The target is a DUF2795 domain-containing protein from Microbacterium.

Target sequence: MTASVSRLDRFLAGMEYPATTDDLVREATRDGLSDEDLAVLDALPAARFDSSFDVRRAMVARHELIAA

Starting antibody Fv, with its heavy (HC) and light (LC) chains each numbered sequentially: VH: EVQLVESGGGLVQPGGSLRLSCAASGFTFGDSLMHWVRQAPGKGLEWVASILLNRGHTYYADSVKGRFTISADTSKNTAYLQMNSLRAEDTAVYYCARLTVNIILGSTTIYWGQGTLVTVSS VL: DIQMTQSPSSLSASVGDRVTITCRASQSIDDDLAWYQQKPGKAPKLLIYSASTLQSGVPSRFSGSRSGTDFTLTISSLQPEDFATYYCQQSNNLNGFQRTFGQGTKVEIK

The two are predicted to dock like this:
């Protein structure tokens, strides 16, 4: 998911941190992110994230666990 | 392979209630957005309700707000549609659908069940 | 509410014909539009999502395009298995979580 995540990238950079998973899903819905992005954010474990980098790392880790 | 099977349809009188189930098999609910979509006989598709399975955020079409409730039990890989105060215009085949995203492969998939018929008639 | 106006409501065509179906959104939906194929007695099948992205396993004769709020599904050379009803569906979340299908286009044998 590289060129197609510009809406998600801008959203994550603009969020106020720390943010919980529920905060991310709620704010992403309000900001009109795609169903694909909402589903991906919803799949994150219940957690508190300190930065957009930490969110992205969790997204990748989540999908590596599913693929294993 | 992922399969979705709807159940719980049938004949019911106006004002009655039914609970539809959408059982998933072959994998987990993980990164899924679930929908209920209905189709009246000879008519087009109409979105009914959606749920984000992990956080439980729910969304409804105006035509069903206050009467229908979507829910899920992730331990059973099953989503539900509780339909109350049923009306003749709710008569339709009800489909469940599951949007699944793989961010590593960059792919999106939607799975559909076969549908279950709900008939609301006196 | 976002309305999707789909046209035509039906068309007759022969195998090998180029077929074009359009949907117009009543307001901007970005690229948040999908095209579905449905055969009698069966669930819808996703053909195209994000306006122009072909779903895996869908033949390359199907394509989608966008110009503003106008969306087009094209079948470059119609095949016998393509006689079906086609629906567009918008899924834009900016003004609330709602989903709207076009009324459908029935593609019949001429």
């Amino acid at each position: 998911m590289t060129a197609s995540v510009s809406r998600l990238d801008r959203f994550l950079a603009g969020m106020e941190y720390p943010a919980t998973t529920d905060d991310l899903v709620r704010e992403a819905t309000r900001d009109g992110l795609s169903d694909e992005d909402l589903a991906v954010l919803d799949a994150l474990p219940a957690a508190r994230f300190d930065s957009s980098f930490d969110v992205r790392r969790a997204m990748v880790a989540r999908h590596e666990l599913i693929a294993a | 392979e992922v399969q979705l099977v709807e159940s719980g349809g049938g004949l019911v009188q106006p004002g009655g209630s039914l609970r539809l189930s959408c059982a998933a098999s072959g994998f987990t609910f993980g990164d899924s957005l679930m929908h209920w979509v209905r189709q009246a006989p000879g008519k087009g598709l109409e979105w009914v309700a959606s749920i984000l399975l992990n956080r439980g955020h729910t969304y409804y079409a105006d035509s069903v707000k206050g009467r229908f409730t979507i829910s899920a039990d992730t331990s059973k890989n099953t989503a539900y549609l509780q339909m109350n105060s049923l009306r003749a215009e709710d008569t339709a085949v009800y489909y469940c659908a599951r949007l699944t995203v793989n961010i590593i492969l960059g792919s999106t998939t939607i799975y559909w069940g076969q549908g279950t018929l709900v008939t609301v008639s006196s | 509410d976002i309305q999707m106006t789909q046209s035509p409501s039906s068309l007759s065509a022969s195998v090998g014909d180029r077929v074009t179906i359009t949907c117009r959104a009543s307001q901007s939906i970005d690229d948040d539009l999908a095209w579905y194929q449905q055969k009698p007695g069966k669930a819808p099948k996703l053909l195209i999502y994000s306006a122009s992205t072909l779903q895996s396993g869908v033949p390359s004769r199907f394509s989608g395009s966008r110009s503003g709020t106008d969306f087009t599904l094209t079948i470059s050379s119609l095949q016998p298995e393509d006689f079906a009803t086609y629906y567009c569906q918008q899924s834009n979340n900016l003004n609330g979580f709602q989903r709207t299908f076009g009324q459908g286009t029935k593609v019949e044998i001429k």

Every structure and change in binding described here comes from prediction, not measurement.

Q: LC S91 grazes target D35, and LC L94 rests against target G32. What does LC S91T/L94R do?

A: The result is a predicted loss. LC T91 forms a backbone hydrogen bond with target D35, but LC R94 only brushes target D31 and G32, and HC H57 loses its contacts with target D22 and R26. These losses may outweigh the new bond. The starting design remains the current lead.

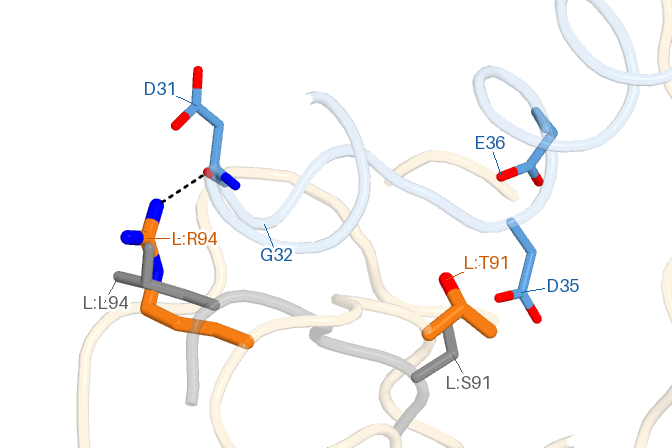
LC S91T/L94R near target D31, G32 and D35, with old side chains gray, new ones orange and target residues blue. Only one of the repeated predictions is pictured each time, with dashes for its possible hydrogen bonds; the description keeps to bonds found in a majority of the models.

Q: HC H57 hydrogen-bonds to target D22 and lies against V25 and R26. LC N93 touches target G32 and bonds to D35 and the L33 backbone. How does HC H57M with LC N93W fare?

A: It comes out behind in the prediction. Methionine keeps the same neighbors but loses the hydrogen bond. Tryptophan still bonds to target L33 and D35 and spreads over T29, S34 and L38, while HC Y59 loses target T29. The large ring may crowd this spot, though either mutation could be responsible.

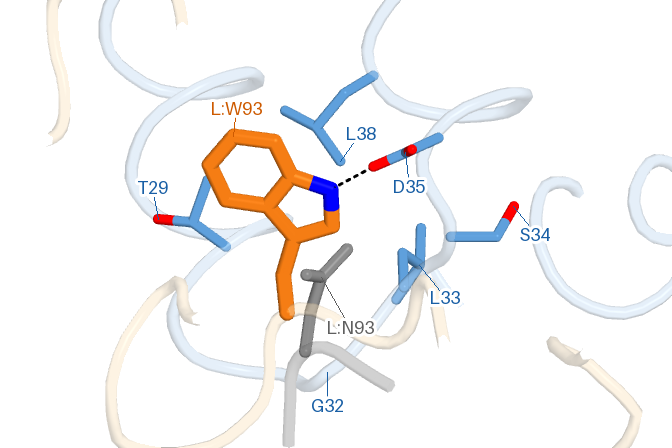
LC N93W among target T29, L33, S34, D35 and L38.

Q: HC D31 has no steady partner, and HC L99 lies against target D35. What follows from HC D31V/L99K?

A: Predicted affinity is about unchanged, and neither mutation is kept. Valine meets target A39 and V40, and lysine forms salt bridges with target D35 and E36. HC V101 and HC T108 lose packing, however, and this, along with the cost of stripping water from charged groups, may cancel the benefit.

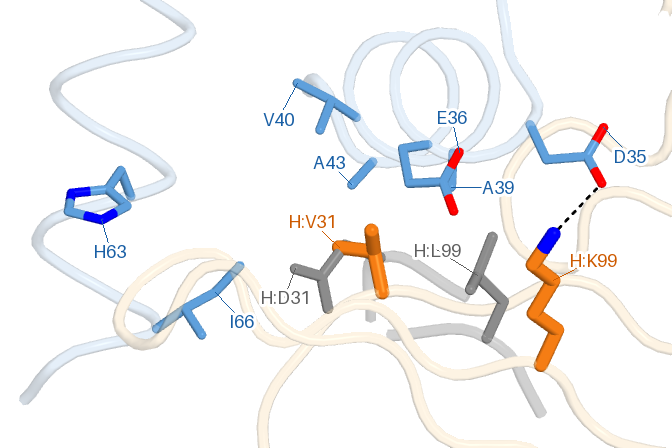
HC D31V/L99K beside target D35, E36, A39 and V40.

Q: Suppose HC D31T is paired with LC N93D, changing the unengaged aspartate and the asparagine that bonds to target L33 and D35. What happens?

A: Predicted affinity decreases sharply. No reliable pose emerges, so new contacts cannot be read. One plausible cause is that LC D93 replaces a hydrogen-bond donor with a negative charge right beside the acidic target D35.

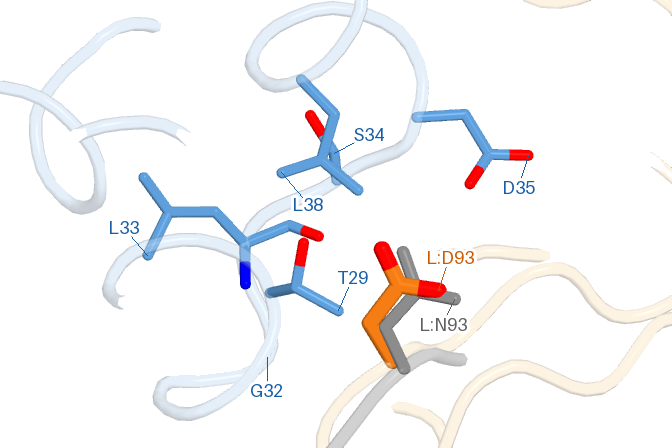
LC N93D laid onto the earlier design's pose, near target G32, L33 and D35.

Q: In CDR-H2, HC R55 touches target T21 and D42, bonding to the latter through its backbone, while HC Y59 leans on target T29. What is the effect of HC R55T/Y59H?

A: This candidate brings a predicted gain and becomes the current lead. HC T55 keeps the backbone bond and adds a side-chain bond to target D42, as HC N54 gives one up. HC H59 only skims target T29. A short hydroxyl side chain seems well suited to the carboxylate, although the two mutations are not tested separately.

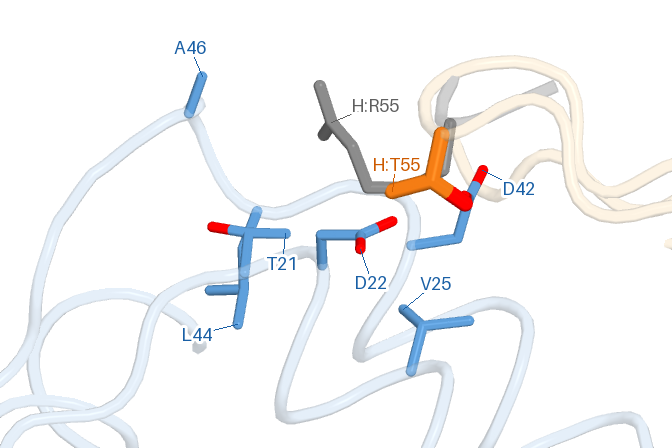
HC R55T with target T21, D22, V25 and D42.

Q: HC N54 hydrogen-bonds with target D42, including its backbone, and LC L94 sits on target G32. How does HC N54R with LC L94T compare with the current lead?

A: It is predicted to diminish binding. Arginine keeps its own backbone bond to target D42 but brings positive charge close to target R62, and threonine hardly reaches target G32. Repulsion and thinner packing could both contribute.

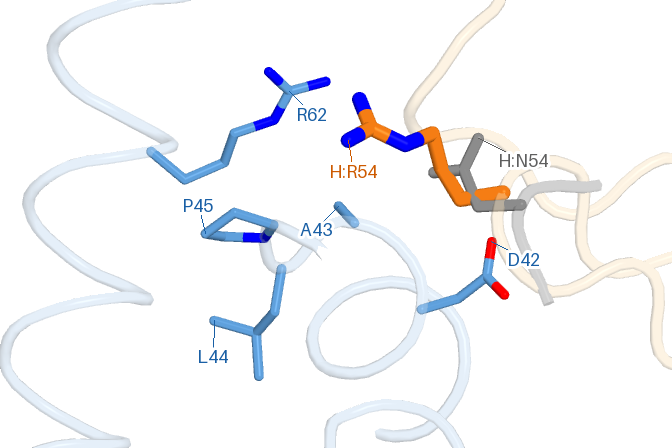
HC N54R near target D42, A43 and R62.

Q: HC N102 and LC S91 make only glancing contact with target H63 and D35, respectively. What comes of HC N102S with LC S91T?

A: The pair comes out behind in the prediction. Both new side chains stay at the margin, while HC L99 loses target E36 and LC L94 loses target G32. Other contacts appear, so the cause is unclear, though both candidates carrying LC S91T have fallen behind.

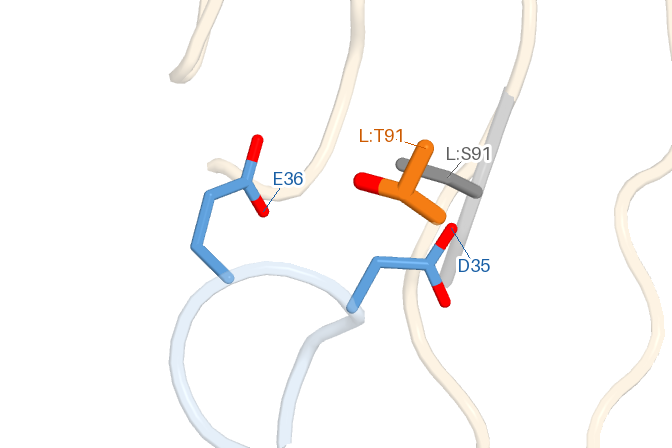
LC S91T beside target D35 and E36.

Q: In the current lead, HC D31 rests on target A39 and V40, and HC H57 still bonds to target D22 next to V25 and R26. What about HC D31Y/H57F?

A: Predicted affinity increases, and both mutations are carried forward. Tyrosine covers target A39, V40, A43, R62 and I66 and hydrogen-bonds to the H63 backbone. Phenylalanine gives up the hydrogen bond but lies across target D22, V25 and R26. Aromatic rings probably suit these partly nonpolar helical surfaces. The tyrosine adds more contact, but its share of the gain is not isolated.

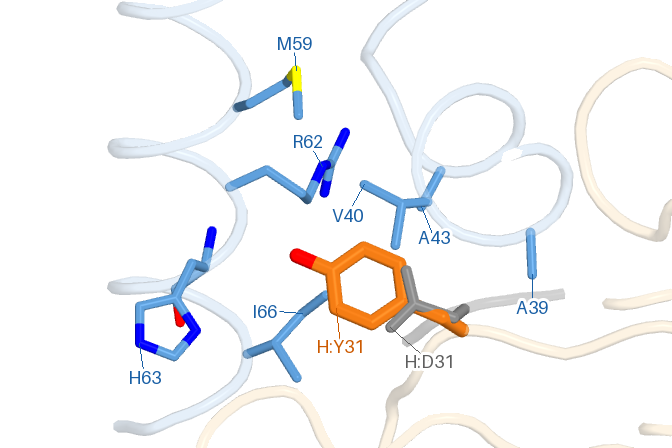
HC D31Y among target A39, V40, A43, R62, H63 and I66.

Q: The framework residue LC Y49 just reaches target E36, and LC N93 holds target G32, L33 and D35. Where does LC Y49F/N93W land?

A: It registers a predicted loss. Phenylalanine remains peripheral, while tryptophan again spreads over target T29, S34 and L38 and keeps bonds to L33 and D35. The contacts do not explain the decline, but a second setback with LC N93W suggests that the smaller asparagine fits better.

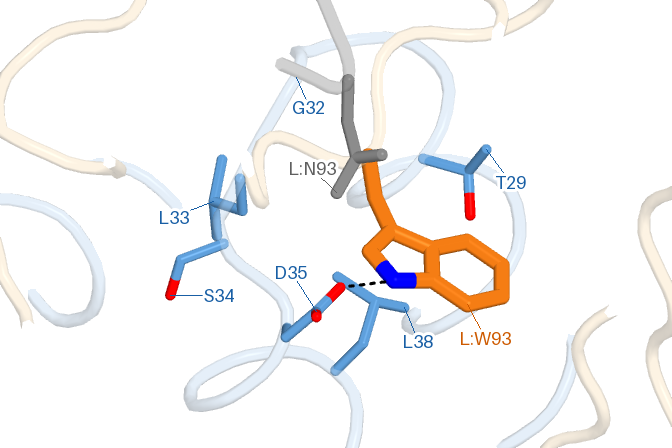
LC N93W with target T29, G32, L33, S34, D35 and L38.

Q: HC L52 nestles against target L38 and D42, whereas HC G106 has no lasting contact. What does HC L52H/G106M do?

A: It comes out far behind in the prediction. Histidine touches target V25 and L38 but not D42, methionine finds no partner, and HC Y31 loses target R62 and its bond to H63. A polar ring may fit poorly in leucine's place, or replacing glycine may distort CDR-H3.

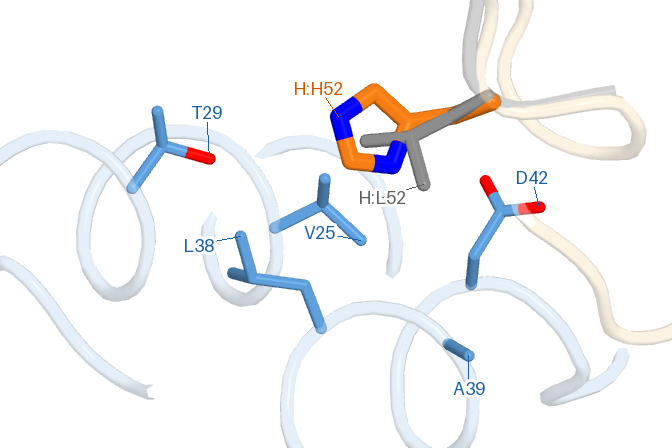
HC L52H near target V25, L38 and D42.

Q: HC N54 now bonds with target D42 and the L44 backbone, and HC V101 touches target E36. How does HC N54R/V101N turn out?

A: The predicted loss is large, and the pose shifts. Arginine forms salt bridges with target D22 and D42, and asparagine bonds to target R62. Meanwhile HC Y31 loses target A43, R62 and its bond to H63. Attractive new pairs apparently cannot make up for disturbing the original fit.

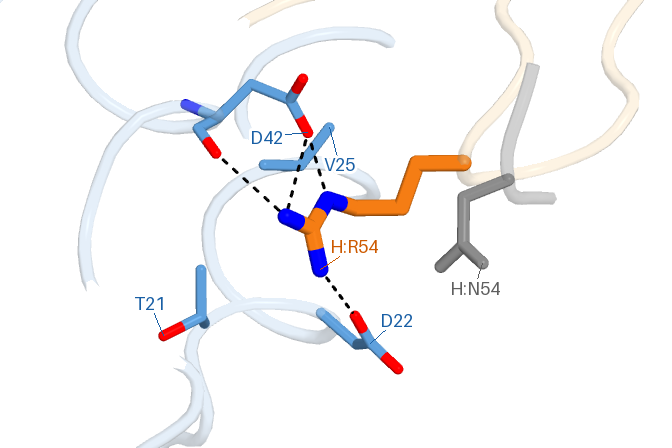
HC N54R near target D22, V25 and D42, with the old binder laid onto the new pose.

Q: HC Y31 spans the patch around target V40, A43 and I66, while HC N54 engages target D42 and L44. What results from HC Y31E/N54S?

A: Predicted affinity decreases. Glutamate merely brushes target A39 and A43, and serine keeps the bonds to target D42 but not to L44. Losing the ring's broad coverage is the likeliest cost, especially with a charged replacement facing nonpolar residues.

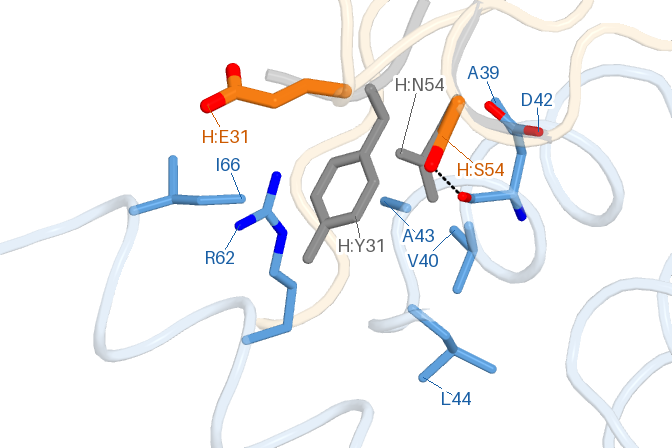
HC Y31E/N54S beside target A39, D42, A43 and L44.

Q: HC Y31 also bonds to the backbone of target H63, and nearby HC L33 contacts target D35. How does HC Y31H/L33F compare?

A: This candidate is predicted to diminish binding. Histidine retains only target A43, although phenylalanine adds target L38 and HC T28 bonds to the backbone of target I66. The smaller ring probably lacks tyrosine's reach.

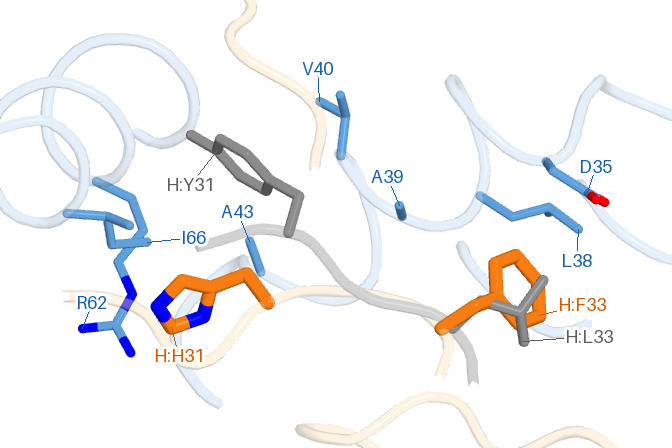
HC Y31H/L33F with target D35, L38, A43 and I66.

Q: HC N54 bonds with target D42 and L44. LC D32, which initially paired with target R7, has no steady contact in the current lead. What happens with HC N54G and LC D32R?

A: The pair is predicted to boost binding and joins the current lead. Glycine keeps just the backbone bond to target D42. Arginine bonds to the backbone of target G32 and lies against S34, despite approaching the positive R7. Its reach to this loop may outweigh the repulsion, and the asparagine side chain appears dispensable.

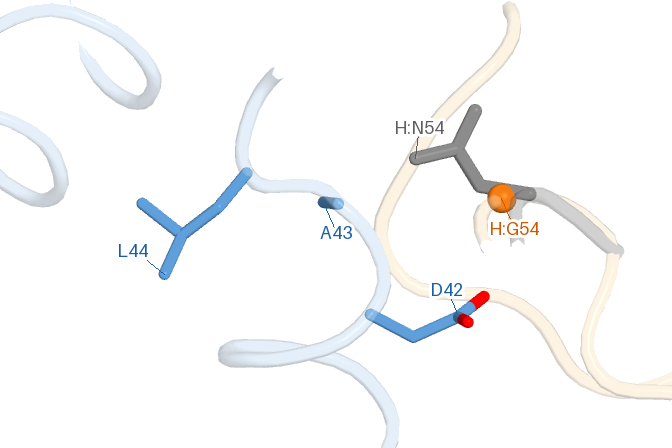
HC N54G beside target D42, A43 and L44.

Q: HC G54 holds target D42 through its backbone alone, and LC L94 still touches target G32. What is the effect of HC G54N with LC L94R?

A: The prediction is about level, so the current lead stays. Asparagine regains its bonds to the backbones of target D42 and L44. Arginine forms a salt bridge with target D31 but sits near target R7. The charge effects may cancel, and the restored bonds seem to add little.

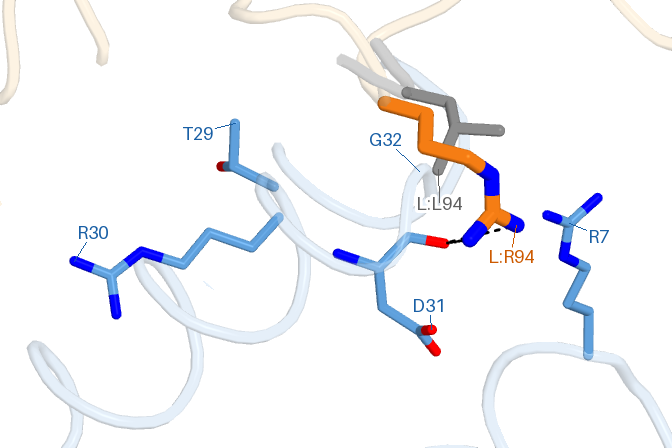
LC L94R near target R7, D31 and G32.

The best design overall carries HC D31Y/N54G/R55T/H57F/Y59H and LC D32R. It shows a large predicted gain over the start, with a confidently modelled interface.

Final sequence: VH: EVQLVESGGGLVQPGGSLRLSCAASGFTFGYSLMHWVRQAPGKGLEWVASILLGTGFTHYADSVKGRFTISADTSKNTAYLQMNSLRAEDTAVYYCARLTVNIILGSTTIYWGQGTLVTVSS VL: DIQMTQSPSSLSASVGDRVTITCRASQSIDDRLAWYQQKPGKAPKLLIYSASTLQSGVPSRFSGSRSGTDFTLTISSLQPEDFATYYCQQSNNLNGFQRTFGQGTKVEIK

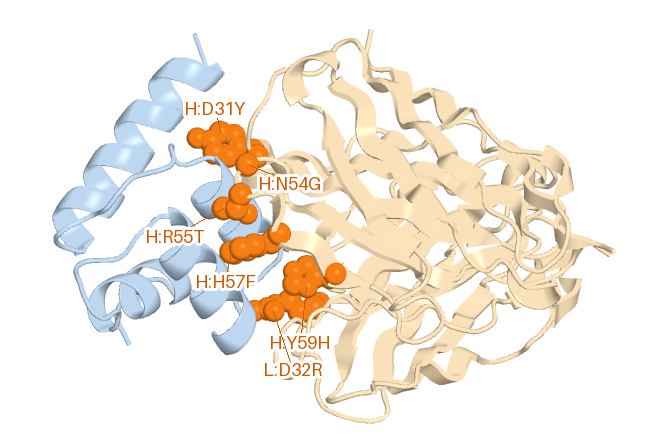
The final complex, with the target pale blue, the binder pale orange and side chains that differ from the start as orange spheres.

Against this target, the predictions favor aromatic packing on the helices and well-placed partners for two aspartates. Tyrosine at HC 31 covers target V40, A43, H63 and I66, and phenylalanine at HC 57 covers target D22, V25 and R26. Target D42 is held by the backbone of HC 53 to 55 and the hydroxyl of HC T55, with leucine at HC 52 and glycine or asparagine at HC 54. Target D35 takes a hydrogen bond from LC N93 and a salt bridge from LC R99, while LC R32 reaches the neighboring loop.

The predictions disfavor candidates with glutamate or histidine in place of HC Y31, arginine at HC 54, tryptophan or aspartate at LC 93, threonine at LC 91, or HC L52H/G106M. Because the mutations come in pairs, each single-position preference is an inference. Extra contacts and salt bridges do not by themselves bring a predicted gain, particularly when they displace existing packing.